# Fitting a nanobody to a mitochondrial translocase subunit

A lone tryptophan sits amid the nonpolar side chains of a helical surface on the target, a mitochondrial import inner membrane translocase subunit from Hypocreales fungi. The binder is a nanobody modelled against that surface. Every structure and outcome here comes from prediction, and none from measurement.

Target sequence: MDMLTASEQRTLEQRMQKRQVKEFMGAFGGLVEHCFNSCVDDFTSKALSSRENGCINRCVLKWMATQQRVSERFQEHNAQITQQMQK

Starting nanobody: QVQLQESGGGLVQAGGSLRLSCAASGSSVTLYIMGWYRQAPGKQRELVAVIVGDITLYADSVKGRFTISRDNAKNTVYLQMDSLRPEDTAVYYCNALFMANLLYSYWGQGTQVTVSS

Here is the predicted structure of the unmutated complex.
């Protein structure tokens, strides 16, 4: 187990990539479901319309910007706690 | 945690092009949702482009003109800006949001882009 062949390393990398995508989709599970449910209103077609794709794009970008603001709030709170602990 | 350093900003005439770079150190860009934000004077900060894994997303205002990309070997994210307009004038910031928990984010210092008419 200290060394892998080239073939074994490629297989491991592919499995890790699939796991990372799965974990990322898990973190975005609620987001993806929400954006689909908000934007896709015709499930009889296999292909998304240009309007539906644009809607999903805007929904995901809005969520990402919102998550960034949540992160900033979290880090501000952390900094305040650290300063109080040093008093 | 990751440190981010933007470069490539400057003054350019309308219709011109610039390429911004965001060099990362301390951690791999592949662990983050990498993005470019911009803020013009008196305006709210705007998310412009995002790259995560193989997925790229763009604000409507820049779609078709801007391209985000990532070079994992150089641990660097780029924003290619073409067909620039005066309304693209802003400070551009690179941002990294940690994928594992979406709670830790990091910003560069920003690079000024000025588009003259």

Residues are numbered sequentially along each chain, not by an antibody scheme. That tryptophan, target W63, meets L102 in the nanobody's CDR3 loop. CDR2 covers target F24, V60, L61 and M64, while framework residues R45 and D60 form salt bridges with target E72 and R58, respectively. Each round makes substitutions in the best nanobody so far, called the parent, and is judged against it.

Round 1. L102S, in CDR3, weakens predicted binding. The leucine rests against target W63 and Q67, whereas the serine variant cannot be placed reliably on the target. A small polar side chain probably covers the tryptophan ring poorly. The parent stays.

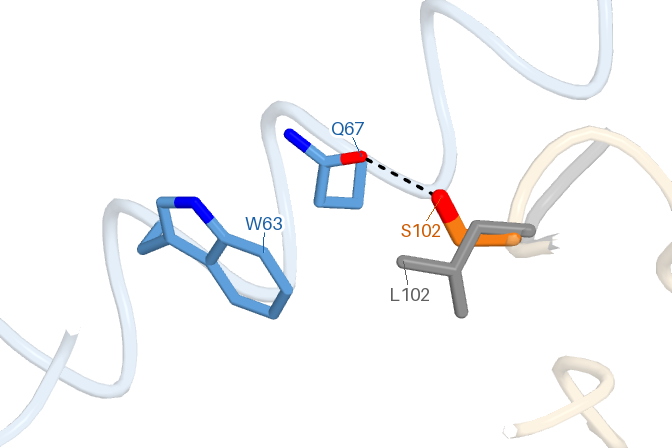
L102S beside target W63 and Q67, with the old side chain in gray, the new one in orange and target residues in blue. Only one of the repeated predictions is pictured each time, with dashes for its possible hydrogen bonds; some don't hold up in repeat predictions, and the text doesn't count them.

Round 2. With V50F in CDR2, predicted binding is stronger. Valine touches target L61 and M64; phenylalanine keeps both and extends to F28 and V60. The ring appears to fill nonpolar space beyond the reach of valine. Nearby, binder I33 and L47 gain contact with target M64, while binder L57 loses it. This design becomes the parent.

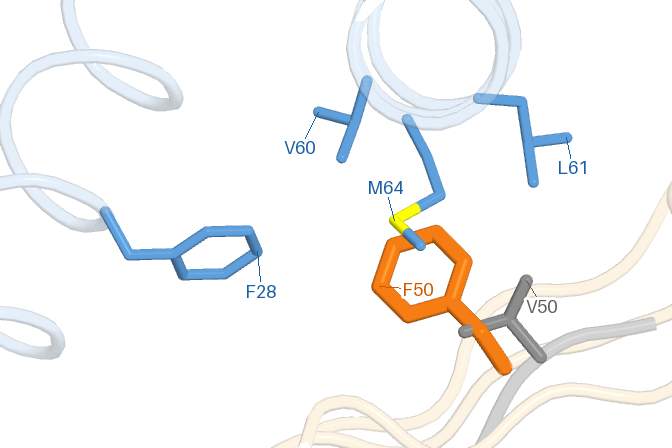
V50F with target F28, V60, L61 and M64.

Round 3. Pairing L97T with M99F in CDR3 makes predicted binding much weaker. In the parent, L97 lies against target M64 and Q67, and M99 against target V21 and F24. The variant has no dependable binding position. Threonine's polarity or phenylalanine's rigid bulk could be responsible, and both are discarded.

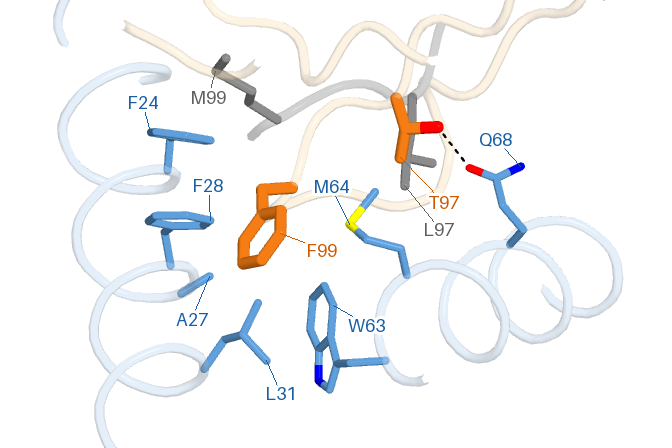
L97T and M99F near target F24, F28, W63, M64 and Q68.

Round 4. L31I in CDR1 and F50L in CDR2 together give much weaker predicted binding. Binder residue 31 shifts from target Q17 to V21. Leucine at 50 holds target L61 and M64 but gives up F28 and V60. That shorter reach is a plausible cause, although this round cannot separate the substitutions. Neither is kept.

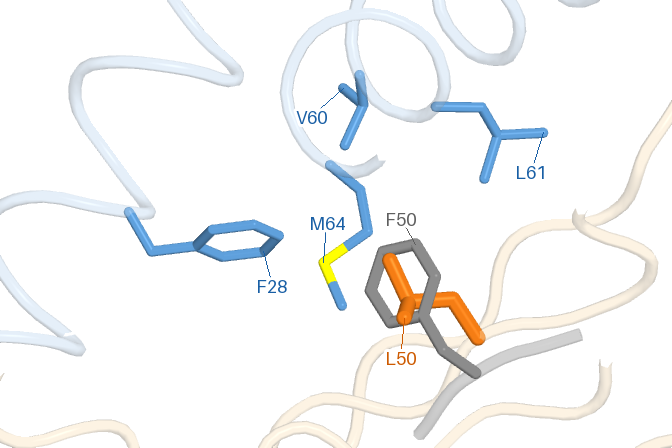
F50L with target F28, V60, L61 and M64.

Round 5. L103F, in CDR3, leaves predicted binding about the same. Phenylalanine preserves the backbone hydrogen bond to target S71 and the contact with F74, and also reaches V70. An added contact need not bring an advantage, and the parent keeps its leucine.

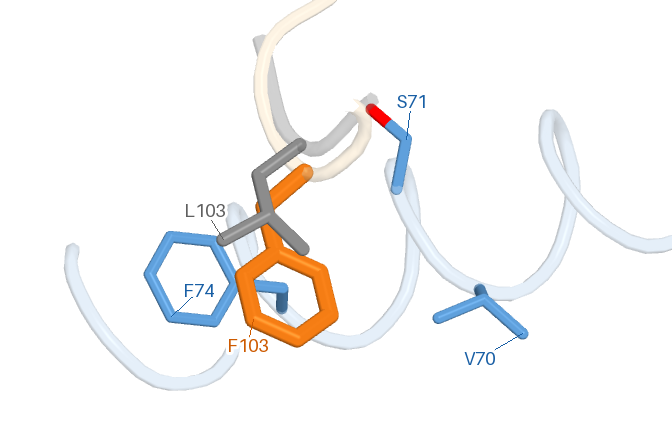
L103F beside target V70, S71 and F74.

Round 6. After L102Y, predicted binding is much weaker. In this parent, L102 nestles among target F24, W63 and Q67, but with tyrosine the nanobody's placement becomes uncertain. A flat ring with a polar tip may not fit where the branched leucine does, and leucine stays.

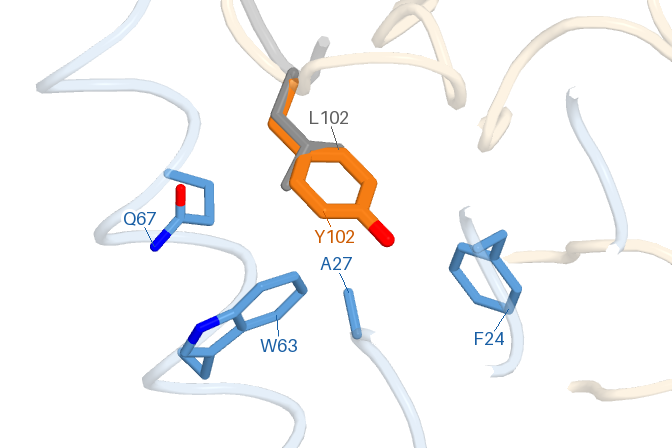
L102Y among target F24, A27, W63 and Q67.

Round 7. Removing a side chain with L103G weakens predicted binding. The hydrogen bond to target S71 survives, since it uses the backbone, but the contact with target F74 disappears. Leucine and phenylalanine perform alike here, which suggests that some nonpolar cover for F74 matters more than its exact shape. Glycine, which may also loosen the loop, is not retained.

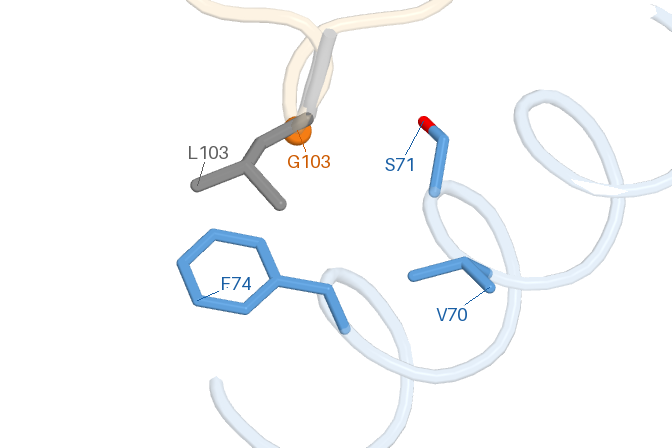
L103G beside target V70, S71 and F74.

Round 8. V52N, in CDR2, sharply weakens predicted binding and is dropped. Valine sits against the rings of target F24 and F28, and the asparagine variant yields no trustworthy arrangement. An amide buried there would probably lose its hydrogen bonds to water without finding replacements.

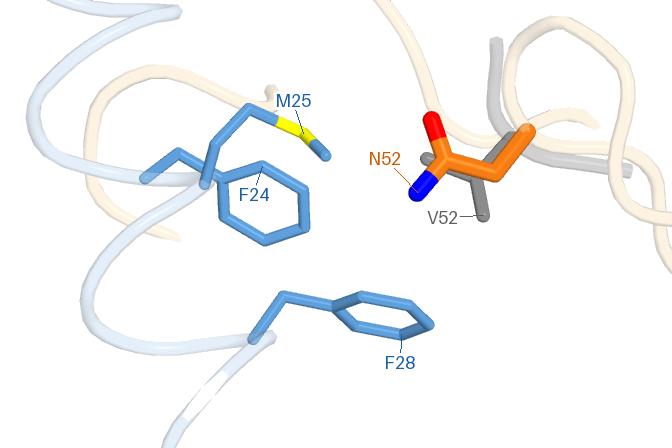
V52N with target F24, M25 and F28.

Round 9. With L97V and A100D in CDR3, predicted binding is much weaker. The parent's L97 touches target M64 and Q67, and its A100 touches target Q20. The variant's position is too uncertain to read contacts from. Shortening one side chain or putting a charge on the other could each do harm, and the parent stands.

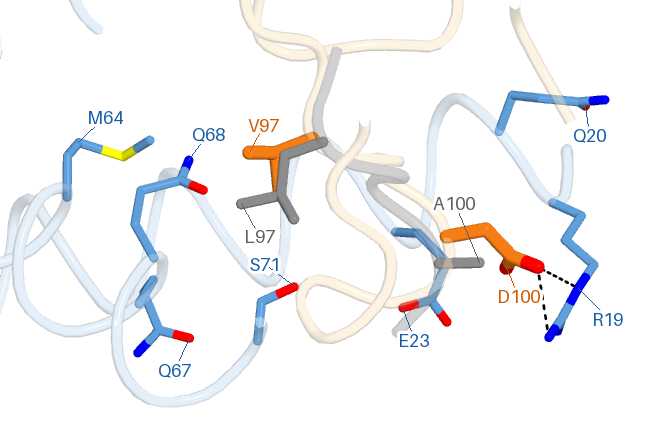
L97V and A100D near target R19, Q20, E23, M64 and Q67.

Round 10. L102F makes predicted binding much weaker. Leucine's fit against target F24, W63 and Q67 again gives way to an unreliable placement. Phenylalanine lacks tyrosine's hydroxyl, so ring size or shape is the likelier problem in both cases. Taken with serine, these results suggest a space suited to a medium aliphatic side chain. L102 remains.

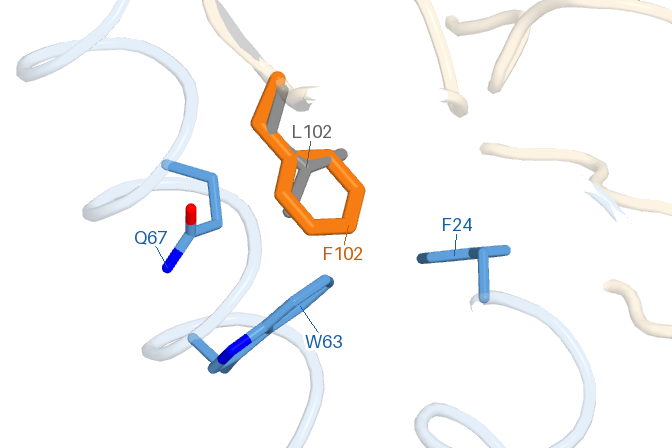
L102F among target F24, W63 and Q67.

Round 11. F50L, now made alone, leaves predicted binding much weaker. As in round 4, leucine keeps target L61 and M64 and loses F28 and V60. A new hydrogen bond from binder Y37 to target Q68 does not make up the difference. F50L is thus enough for a large setback without L31I, and it is rejected.

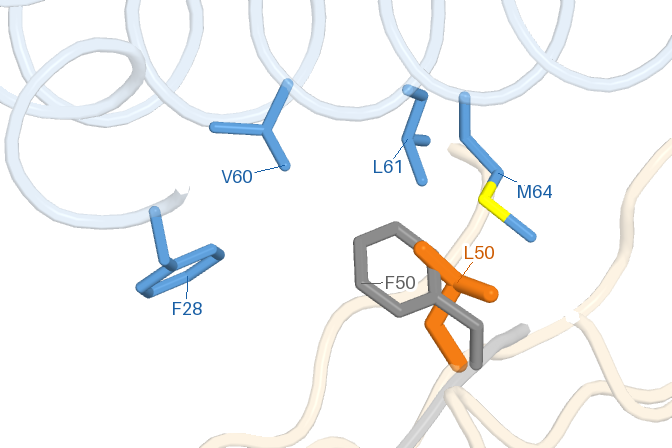
F50L beside target F28, V60, L61 and M64.

Round 12. F50I gives weaker predicted binding, so phenylalanine stays. Isoleucine, like valine and leucine, meets target L61 and M64 but misses F28 and V60, supporting the idea that the ring's reach matters. The contacts do not clearly explain why isoleucine costs less than leucine.

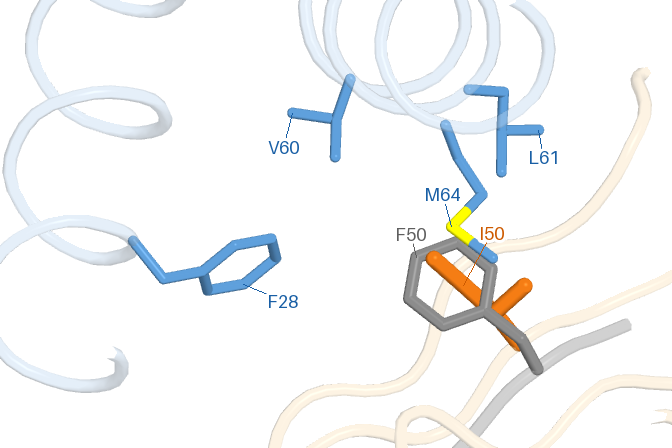
F50I with target F28, V60, L61 and M64.

Round 13. Combining I55V in CDR2 with M99E in CDR3 greatly weakens predicted binding. Residue 55 still touches target F28. Methionine at 99 lies against target V21 and F24, whereas glutamate only grazes the stretch from M25 to F28. Binder I33 and V52 also lose target F24. A charge beside this nonpolar patch is the likelier culprit, though it is not tested alone. Both substitutions are dropped.

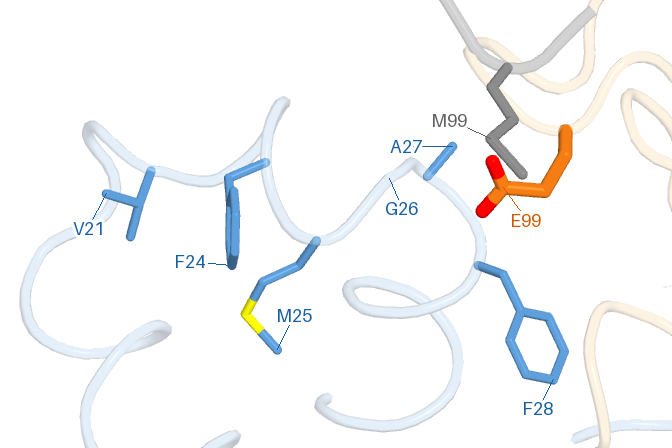
M99E near target V21, F24, M25, G26, A27 and F28.

Round 14. L57F, in CDR2, strengthens predicted binding. Leucine touches target N57, V60 and L61; phenylalanine settles against F28 and V60. Binder F50 and I55 give up their contacts with target F28, while binder V52 gains target M25. Favorable packing between the new ring and target F28 may explain the gain. This design is the new parent.

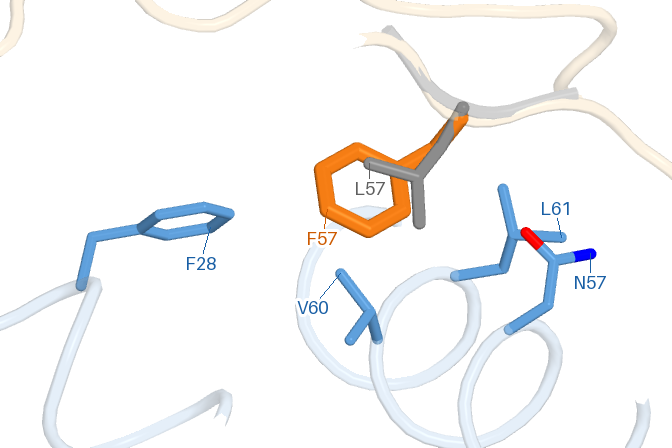
L57F with target F28, N57, V60 and L61.

Round 15. With Y58Q and A59Y in CDR2, predicted binding is weaker. Residue 58 keeps its backbone hydrogen bond to target N57, and residue 59 only brushes target L61 before and after. The contacts offer no explanation for the decline, and the pair is set aside.

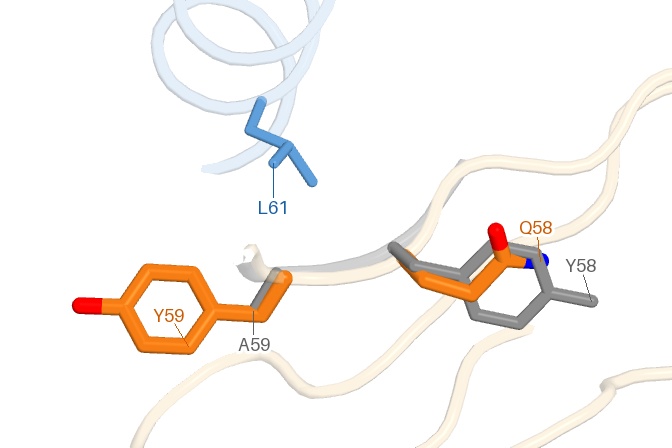
Y58Q and A59Y near target L61.

Round 16. L97W, in CDR3, leads to much weaker predicted binding. Leucine touches target M64, and tryptophan adds Q67 and Q68. However, binder I33 loses target W63, binder L47 loses target M64, and binder L102 loses target Q67. The large ring may win its own contacts by displacing those of other residues. Leucine is retained.

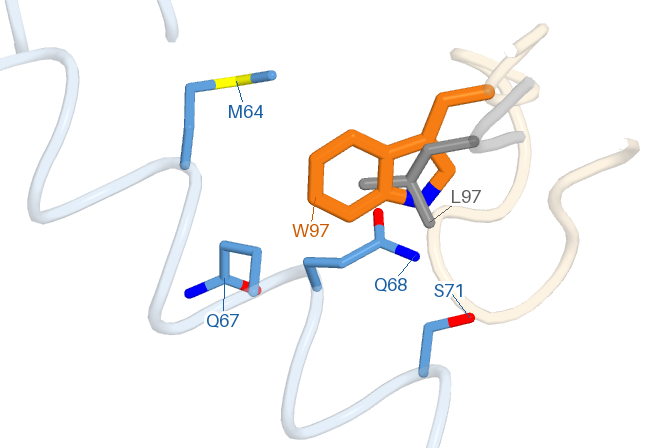
L97W with target M64, Q67, Q68 and S71.

Round 17. L31I together with F50K makes predicted binding much weaker. In the parent, L31 meets target Q17, and F50 covers target V60, L61 and M64. The variant settles into no convincing position. Burying lysine's charge among those nonpolar residues is probably costly, although a share for L31I cannot be excluded. The parent is unchanged.

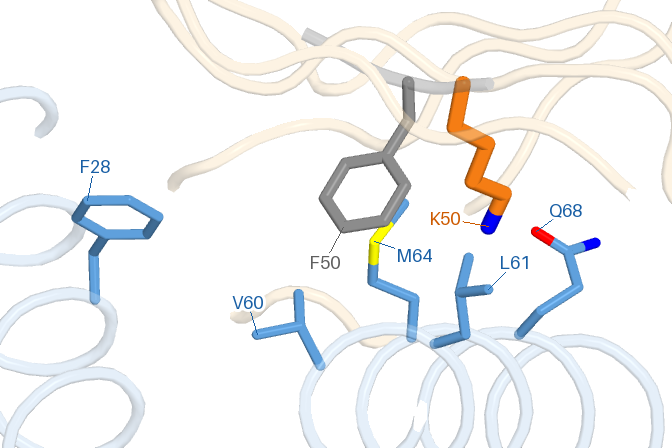
F50K near target F28, V60, L61, M64 and Q68.

Round 18. Y58V in CDR2 and F98L in CDR3 together yield stronger predicted binding. Valine keeps the backbone hydrogen bond to target N57, and residue 98 has no consistent target contact in either form. Elsewhere, binder F50 regains target F28, and binder L102 loses target Q67. The benefit may be indirect, perhaps through loop shape, and cannot be assigned to either substitution. Both pass into the parent.

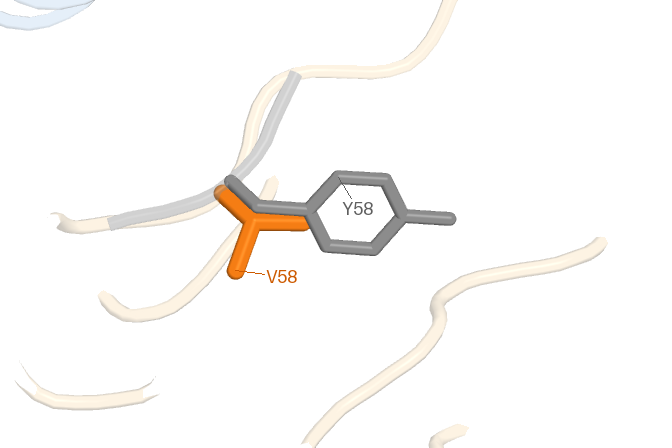
Y58V, with no target residue near enough to be drawn.

Round 19. L31D, in CDR1, weakens predicted binding and is not kept. Leucine's packing against target Q17 becomes a hydrogen bond from aspartate, while the side chain of binder S105 loses its hydrogen bond to target Q75. The new bond may not repay the lost packing and the cost of drawing a charged group away from water.

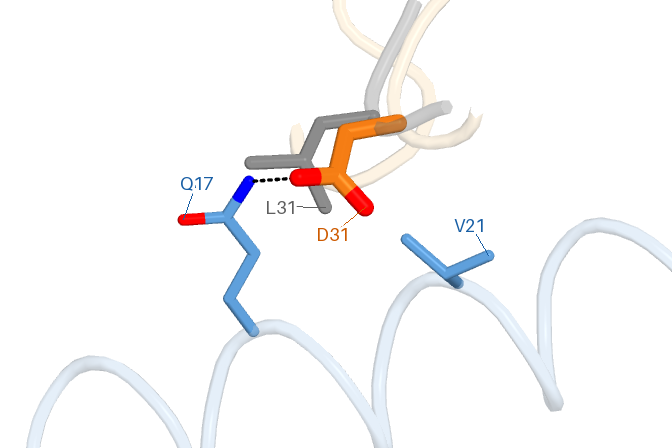
L31D beside target Q17 and V21.

The best design overall comes from round 18 and carries V50F, L57F, Y58V and F98L. Its predicted binding is much stronger than that of the starting nanobody, and its interface is modelled with confidence.

Final nanobody: QVQLQESGGGLVQAGGSLRLSCAASGSSVTLYIMGWYRQAPGKQRELVAFIVGDITFVADSVKGRFTISRDNAKNTVYLQMDSLRPEDTAVYYCNALLMANLLYSYWGQGTQVTVSS

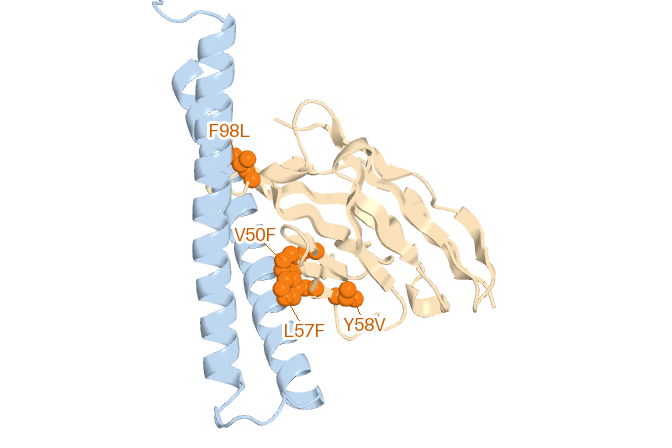
The whole final complex, with the target in pale blue, the nanobody in pale orange and side chains that differ from the start as orange spheres.

Against this target, the predictions favor close nonpolar cover of the surface formed by F24, F28, V60, L61, W63 and M64. On the binder, that means phenylalanines at 50 and 57 to reach target F28, valine at 52, and leucine at 102 against the tryptophan. Binder L31, L97 and M99 are best left as they are among the variants tried, while position 103 accepts leucine or phenylalanine against target F74. Binder V58 and L98 are favored as a pair. The salt bridges from binder R45 and D60 and the hydrogen bonds from S105 remain in the final model, though no round tests them.

The predictions disfavor polar or charged side chains facing the nonpolar patch, smaller aliphatic residues at binder position 50, and glycine at 103. They also disfavor aromatic rings at 102 and tryptophan at 97, so extra bulk appears useful only where the target leaves room for it.